The target is an HPt domain-containing protein from Brevundimonas.

Target sequence: MKPDPLAPLRTKFRERTIDDAQRLRDAAAAGDRGRPDAERIVHGLAGSAGMFGFEDLGDAAGALDRRFAERNPPSREEILALAARIERALGRHS

Starting minibinder: PFPDRPLSPEEVRRYIAEGVRAYGADDPRLDDYYYRLKQALKRAGASPEERREAARTALEVVAAQ

Folding the sequences together gives this model.
Amino acid sequence: MKPDPLAPLRTKFRERTIDDAQRLRDAAAAGDRGRPDAERIVHGLAGSAGMFGFEDLGDAAGALDRRFAERNPPSREEILALAARIERALGRHS
Amino acid sequence: PFPDRPLSPEEVRRYIAEGVRAYGADDPRLDDYYYRLKQALKRAGASPEERREAARTALEVVAAQ
């Protein structure tokens, strides 16, 4: 079995991304004050999730990231849906 | 740190190498660098799988001891 040099990075990605689900919920609750945090988290997921094997999550994040880029930010409900998607993908899935 | 113009995948890979040296391979600030690599590869016509593989390869060079 050959070593996987990305395994430690994947582990770190999983840990921080679970935390990010809660941060997205907090950002949605904060309205305009939470939008910069939501944008930062969404952008990061769009960049990295697919490379660590979470392609569907990365695609979902990418769609929302385009909304921020178009100055048409996602709704609160859309942010919460992304948070729920993270929780389903990372919380209990094997 | 990134110019306001489209970058080639090779240019972005140089920035990734610099970012890993500056911040460590596990730093979330690198997520923007990975995003930029995906966009550069998409402009170059790479498939989603090719984009993921290229970014993975770039990280493997610096993540392997």
């Amino acid at each position: 079995m050959k070593p996987d040099p990305l395994a430690p990075l994947r582990t770190k990605f999983r840990e921080r991304t679970i935390d990010d689900a809660q941060r997205l919920r907090d950002a949605a609750a904060a309205g305009d004050r939470g939008r910069p945090d939501a944008e930062r988290i969404v952008h990061g997921l769009a960049g990295s999730a697919g490379m660590f094997g979470f392609e569907d999550l990365g695609d979902a994040a990418g769609a929302l990231d385009r909304r921020f880029a178009e100055r048409n930010p996602p709704s609160r409900e859309e942010i919460l849906a992304l948070a729920a998607r993270i929780e389903r993908a990372l919380g209990r899935h094997s | 740190p990134f110019p306001d113009r489209p970058l080639s995948p090779e240019e972005v890979r140089r920035y990734i190498a610099e970012g890993v040296r500056a911040y460590g391979a596990d730093d979330p600030r690198l997520d923007d660098y990975y995003y930029r690599l995906k966009q550069a590869l998409k402009r170059a016509g790479a498939s989603p799988e090719e984009r993921r593989e290229a970014a993975r390869t770039a990280l493997e060079v610096v993540a392997a001891q």

Every structure and outcome here comes from computational prediction, and none has been measured in an experiment.

## Trial 1: T57→S

Predicted affinity increases greatly with T57→S, in the binder's third helix. Neither side chain makes steady contact with the target, yet removing a methyl group shifts the modelled interface. Binder L37, L59 and V62 gain packing against target M51, F52 and L9, respectively. Meanwhile, binder A25 and D32 stop packing against target L9 and H43, and binder K38 loses a hydrogen bond to the backbone of target A46.

The helix may be settling more closely onto a hydrophobic patch. This design becomes the template, the running best on which further edits are made.

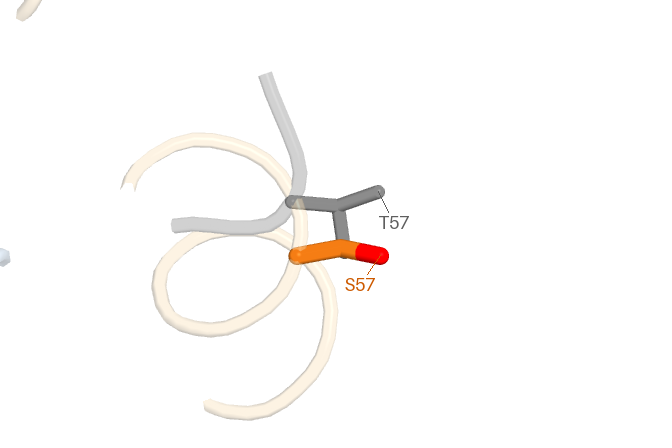
T57→S, with the old side chain in gray and the new in orange; target residues, blue in other close-ups, are too distant to be drawn. Throughout, dashed lines are the polar contacts of just the one model drawn; a bond that most other predictions lack is treated as absent in the text.

## Trial 2: V62→L

V62→L, near the end of helix 3, is predicted to be very harmful. Valine rests against target L9, whereas the leucine variant cannot be placed on the target with confidence. Both residues are hydrophobic, so leucine's extra length or different branching is the likely problem.

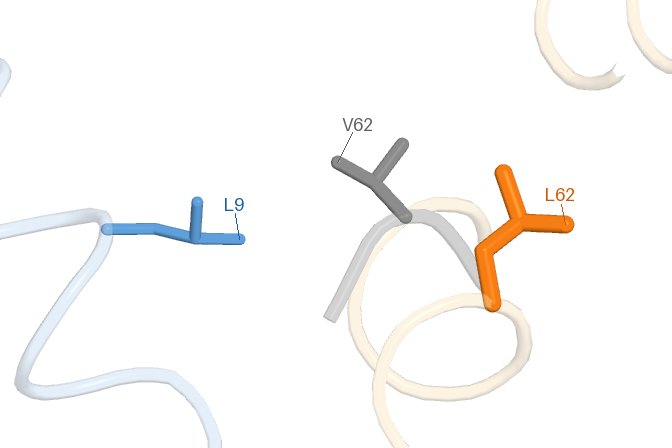
V62→L beside target L9, with the variant laid onto the template's pose.

## Trial 3: D31→F

With D31→F in helix 2, predicted affinity decreases sharply. The aspartate forms a salt bridge with target R16 and sits against target G44 and S48. Phenylalanine cannot pair with that charge, its ring may be too bulky for such a close approach, and no reliable binding pose emerges.

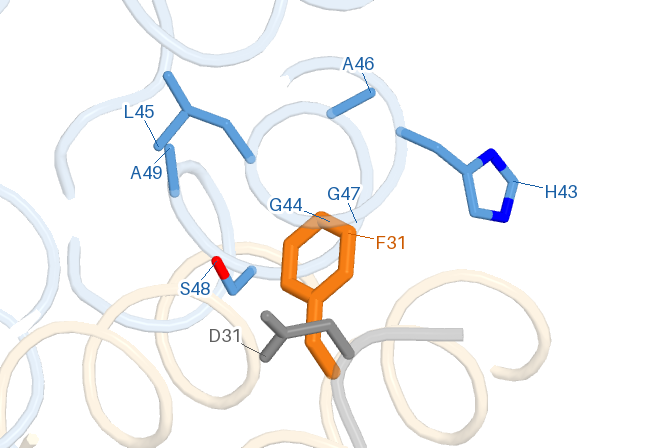
D31→F laid onto the template's pose, alongside target residues H43 through A49.

## Trial 4: Y34→N

Y34→N, also in helix 2, brings a large decrease in predicted affinity. The tyrosine lies against target S48 and M51, and with asparagine the binder's placement becomes uncertain. A short polar side chain probably cannot replace the broad surface that an aromatic ring offers a methionine.

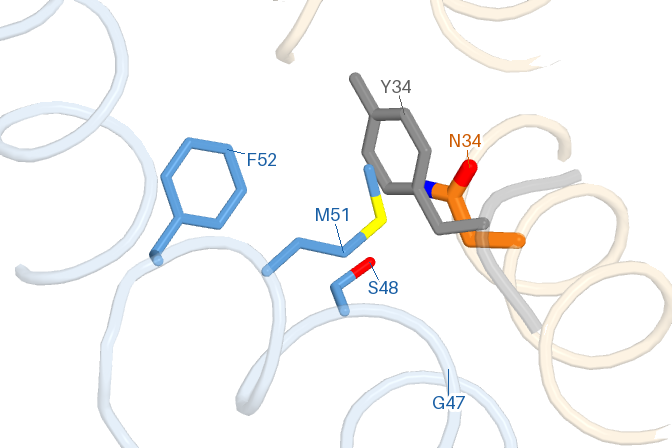
Y34→N with target G47, S48, M51 and F52.

## Trial 5: D31→T/R56→V

Together, D31→T/R56→V are predicted to be strongly harmful. In the template, D31 pairs with target R16, while R56 in helix 3 leans on target L6. The variant has no dependable pose. Losing the charge at position 31 would fit trial 3, but the shorter side chain at 56 could also contribute.

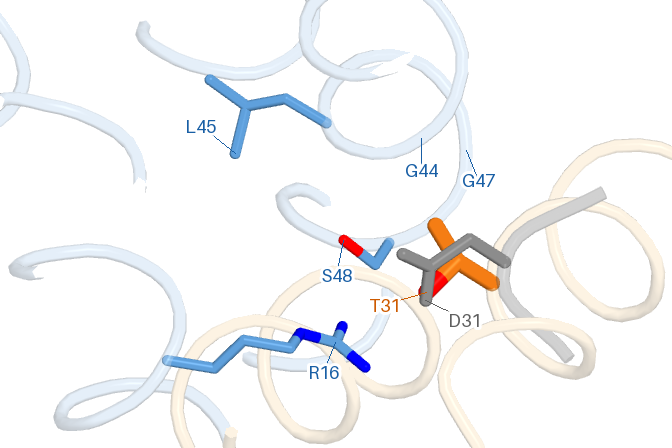
D31→T laid onto the template's pose, near target R16, G44 and S48.

## Trial 6: Y35→P

Predicted affinity decreases steeply with Y35→P in helix 2. Tyrosine covers target H43, A46 and G47, while proline leaves the complex poorly defined. Proline lacks the backbone NH needed for helical hydrogen bonding, so it may distort the helix that also carries binder D31 and Y34.

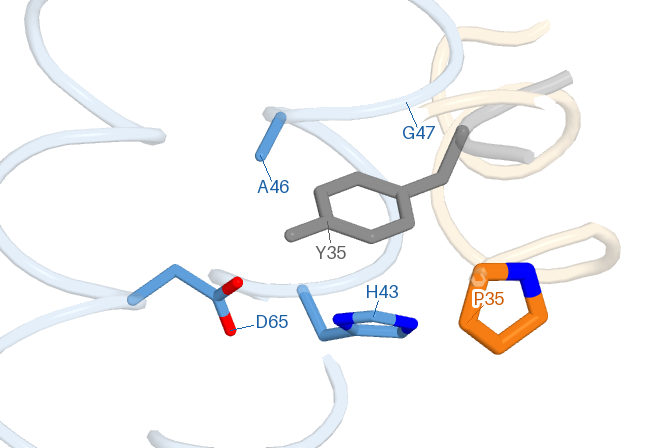
Y35→P laid onto the template's pose, with target H43, A46, G47 and D65.

## Trial 7: L37→Y

L37→Y, in helix 2, is predicted to be helpful and joins T57→S in the template. Leucine and tyrosine both pack against target M51. The ring may fit the methionine better, though the unchanged contact partner leaves the reason open.

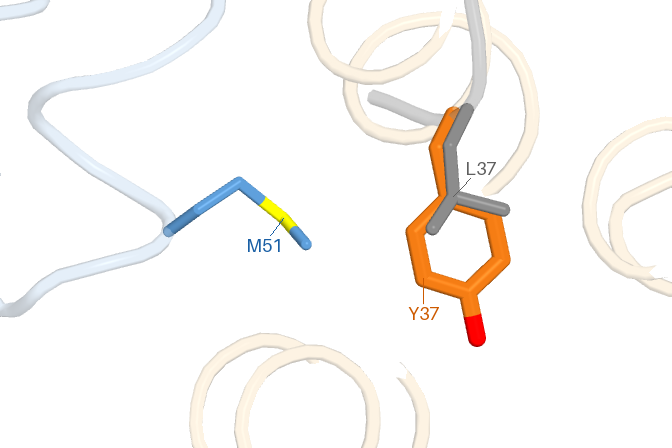
L37→Y next to target M51.

## Trial 8: V62→L

V62→L is tried on the updated template, and predicted affinity again decreases greatly. Valine touches target L9, but leucine holds no steady contact, and new packing between binder A63 and target P5 does not compensate. The compact valine seems to suit this spot better.

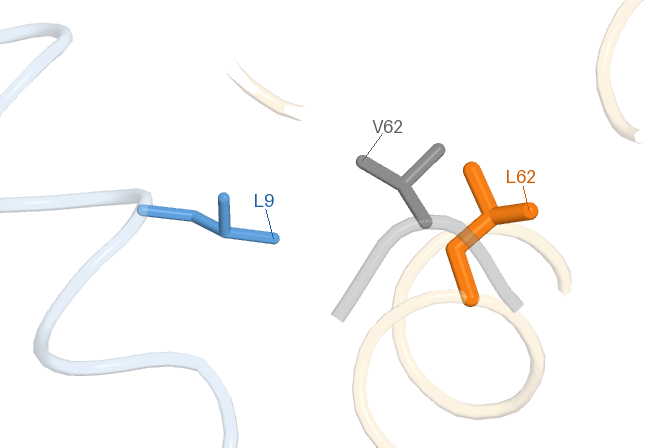
V62→L with target L9.

## Trial 9: V20→A/A25→P

With V20→A/A25→P, predicted affinity increases, and both edits are carried forward. Position 20, in helix 1, has no lasting target contact with either residue, and loop position 25 only grazes target L9 before and after. Elsewhere, binder R51 gains a salt bridge with target E55 and binder L59 reaches target L9, while binder D26 loses its salt bridge with target K12.

Proline may stiffen the loop, or alanine may alter how the binder's helices pack. The trial cannot separate the two.

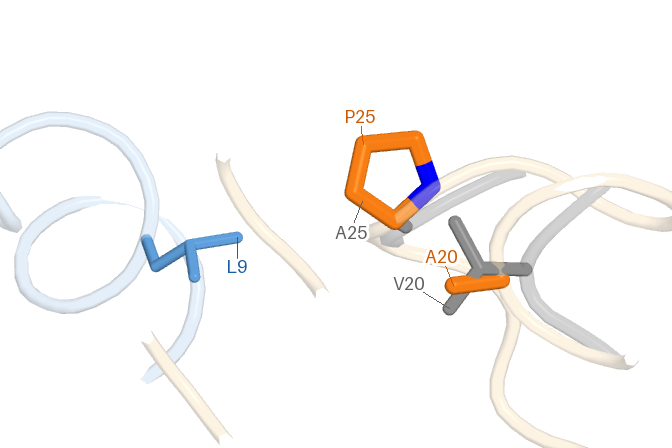
V20→A/A25→P with target L9.

## Trial 10: L7→S/E53→R

The pair L7→S/E53→R is predicted to be helpful and enters the template. Neither position 7, in the opening loop, nor position 53, in helix 3, engages the target steadily in either design. Binder R51 loses its bridge to target E55, and binder R56 comes near the similarly charged target R10. Both shifts look unfavorable, so the contacts do not explain the gain.

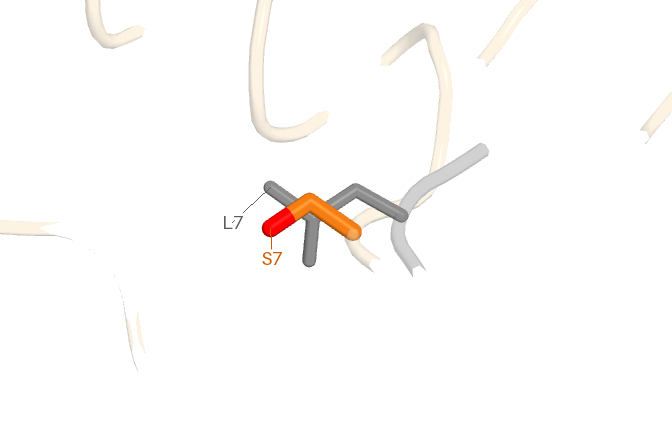
L7→S, with no target residue near enough to be drawn.

## Trial 11: Q39→E

Q39→E is predicted to be harmless, but brings no gain and is not kept. Although it sits in helix 2, neither glutamine nor glutamate has a steady partner on the target, which probably explains why the added charge matters little.

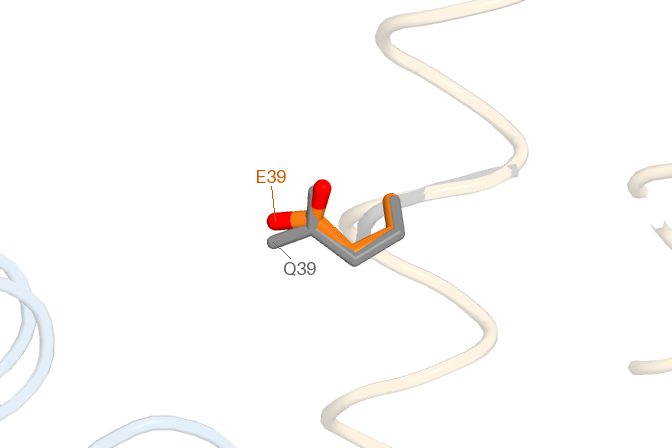
Q39→E, with no target residue within drawing distance.

## Trial 12: S8→T

Predicted affinity is essentially unchanged by S8→T, so the template keeps serine. This is a conservative swap in a loop, where neither residue makes regular contact with the target.

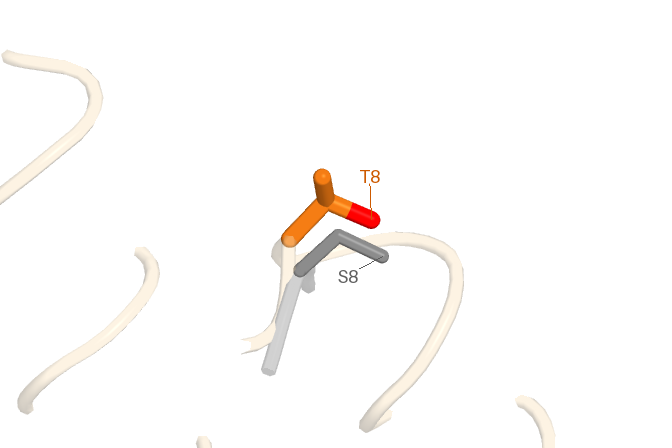
S8→T, with the target too far away to appear.

## Trial 13: P25→A/D31→F

P25→A/D31→F causes a large decrease in predicted affinity. The template's P25 only brushes target L9, whereas D31 bridges to target R16 and nestles against target G44. The variant finds no convincing pose. D31→F was very harmful alone in trial 3, making it the likelier cause, though reverting the proline may add to the loss.

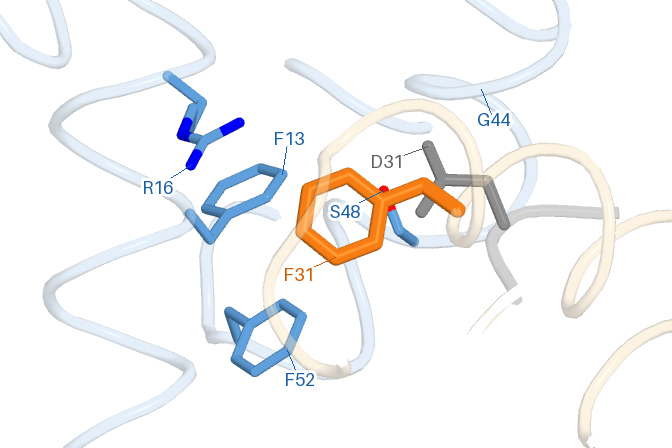
D31→F with target F13, R16, G44, S48 and F52.

## Trial 14: Y34→V

Y34→V is predicted to be highly harmful. The ring spans target G47, S48 and M51, and with valine the binding arrangement is no longer clear. A smaller polar residue and a smaller hydrophobic one have now both fared badly here, suggesting that tyrosine's size and shape matter.

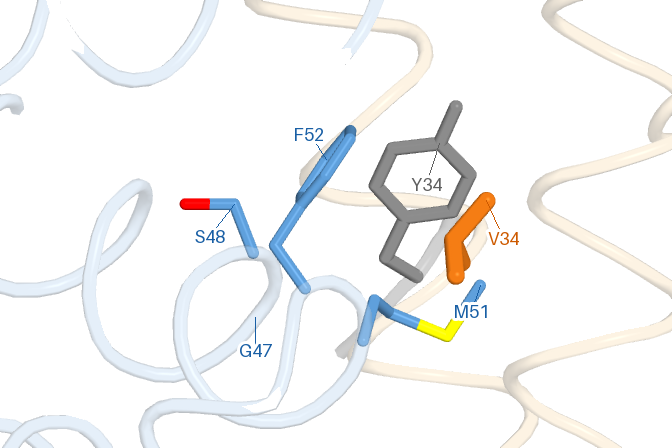
Y34→V laid onto the template's pose, facing target G47, S48, M51 and F52.

## Trial 15: R52→N/L59→W

With R52→N/L59→W, both in helix 3, predicted affinity decreases heavily. Binder R52 only skims target E55, but L59 sits among target L6, L9, M51 and F52. The variant cannot be positioned reliably. Tryptophan plausibly overfills that hydrophobic site, although neither edit is tested alone.

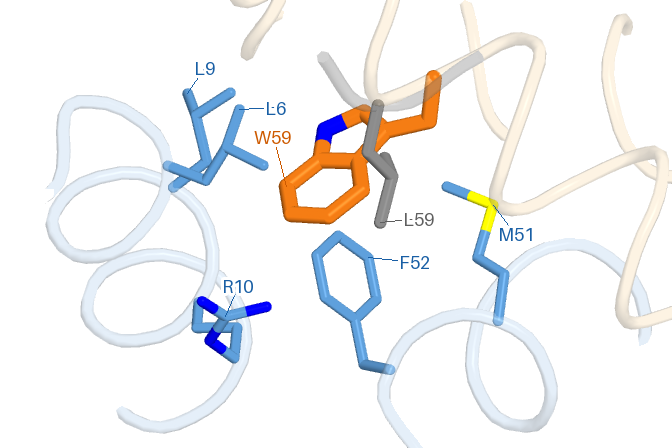
L59→W among target L6, L9, R10, M51 and F52.

## Trial 16: R52→K

R52→K leaves predicted affinity about the same and is not carried forward. Lysine keeps the positive charge but gives up arginine's glancing contact with target E55, so that contact appears to contribute little.

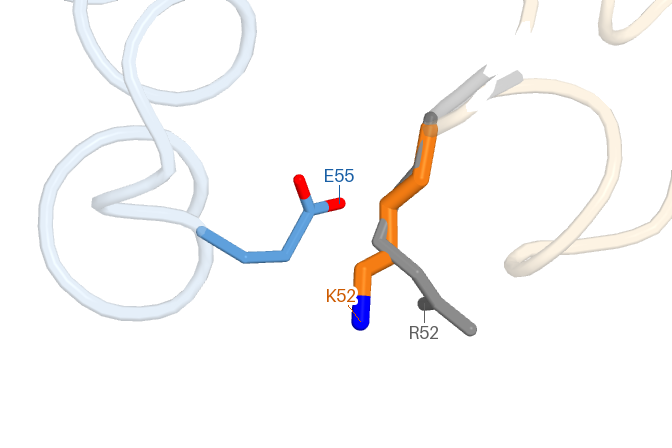
R52→K near target E55.

## Trial 17: R13→L/Y35→L

Predicted affinity increases with R13→L/Y35→L, and both edits are kept. Position 13, in helix 1, makes no steady target contact either way. At 35, leucine retains the packing against target A46 and G47 but not H43. Binder R51 regains its salt bridge with target E55, while binder Y37 and A63 lose their contacts with target M51 and L9, respectively.

Either edit could account for the gain. Still, position 35 can evidently do without a ring, which supports the idea that proline's trouble lies in the backbone.

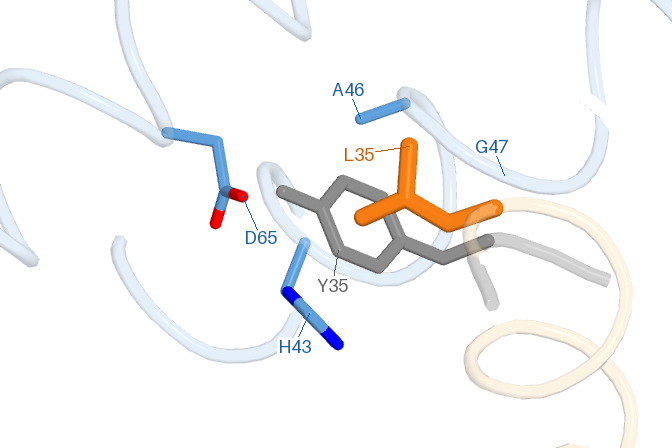
Y35→L with target H43, A46, G47 and D65.

## What this target wants

The design from trial 17 is the best overall, with predicted affinity far above the start and a confidently modelled interface. It carries L7→S/R13→L/V20→A/A25→P/Y35→L/L37→Y/E53→R/T57→S.

Final sequence: PFPDRPSSPEEVLRYIAEGARAYGPDDPRLDDYYLRYKQALKRAGASPEERRRAARSALEVVAAQ

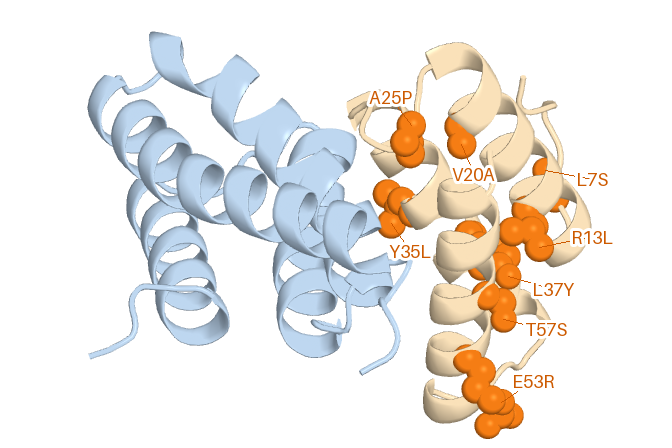
The final complex, with the target in pale blue, the binder in pale orange and side chains that differ from the start as orange spheres.

The predictions favor a binder that lays two helices against the target. On helix 2, they favor an acidic residue at 31 to pair with target R16, a broad ring at 34 over target G47, S48 and M51, and a helix-compatible residue such as leucine at 35 against target A46 and G47. On helix 3, they favor moderately sized hydrophobic residues: L59 against target L6, M51 and F52, and V62 against target L9. The final model also pairs binder D32, K38 and R51 with target H43, D59 and E55, respectively, though no trial edits those positions.

The predictions disfavor removing the charge at 31, shrinking 34, placing proline at 35 or lengthening 62 to leucine, and probably a bulky residue at 59. They also reward looking beyond the contact surface, since the one large step up in predicted affinity comes from T57→S, at a position with no steady target contact.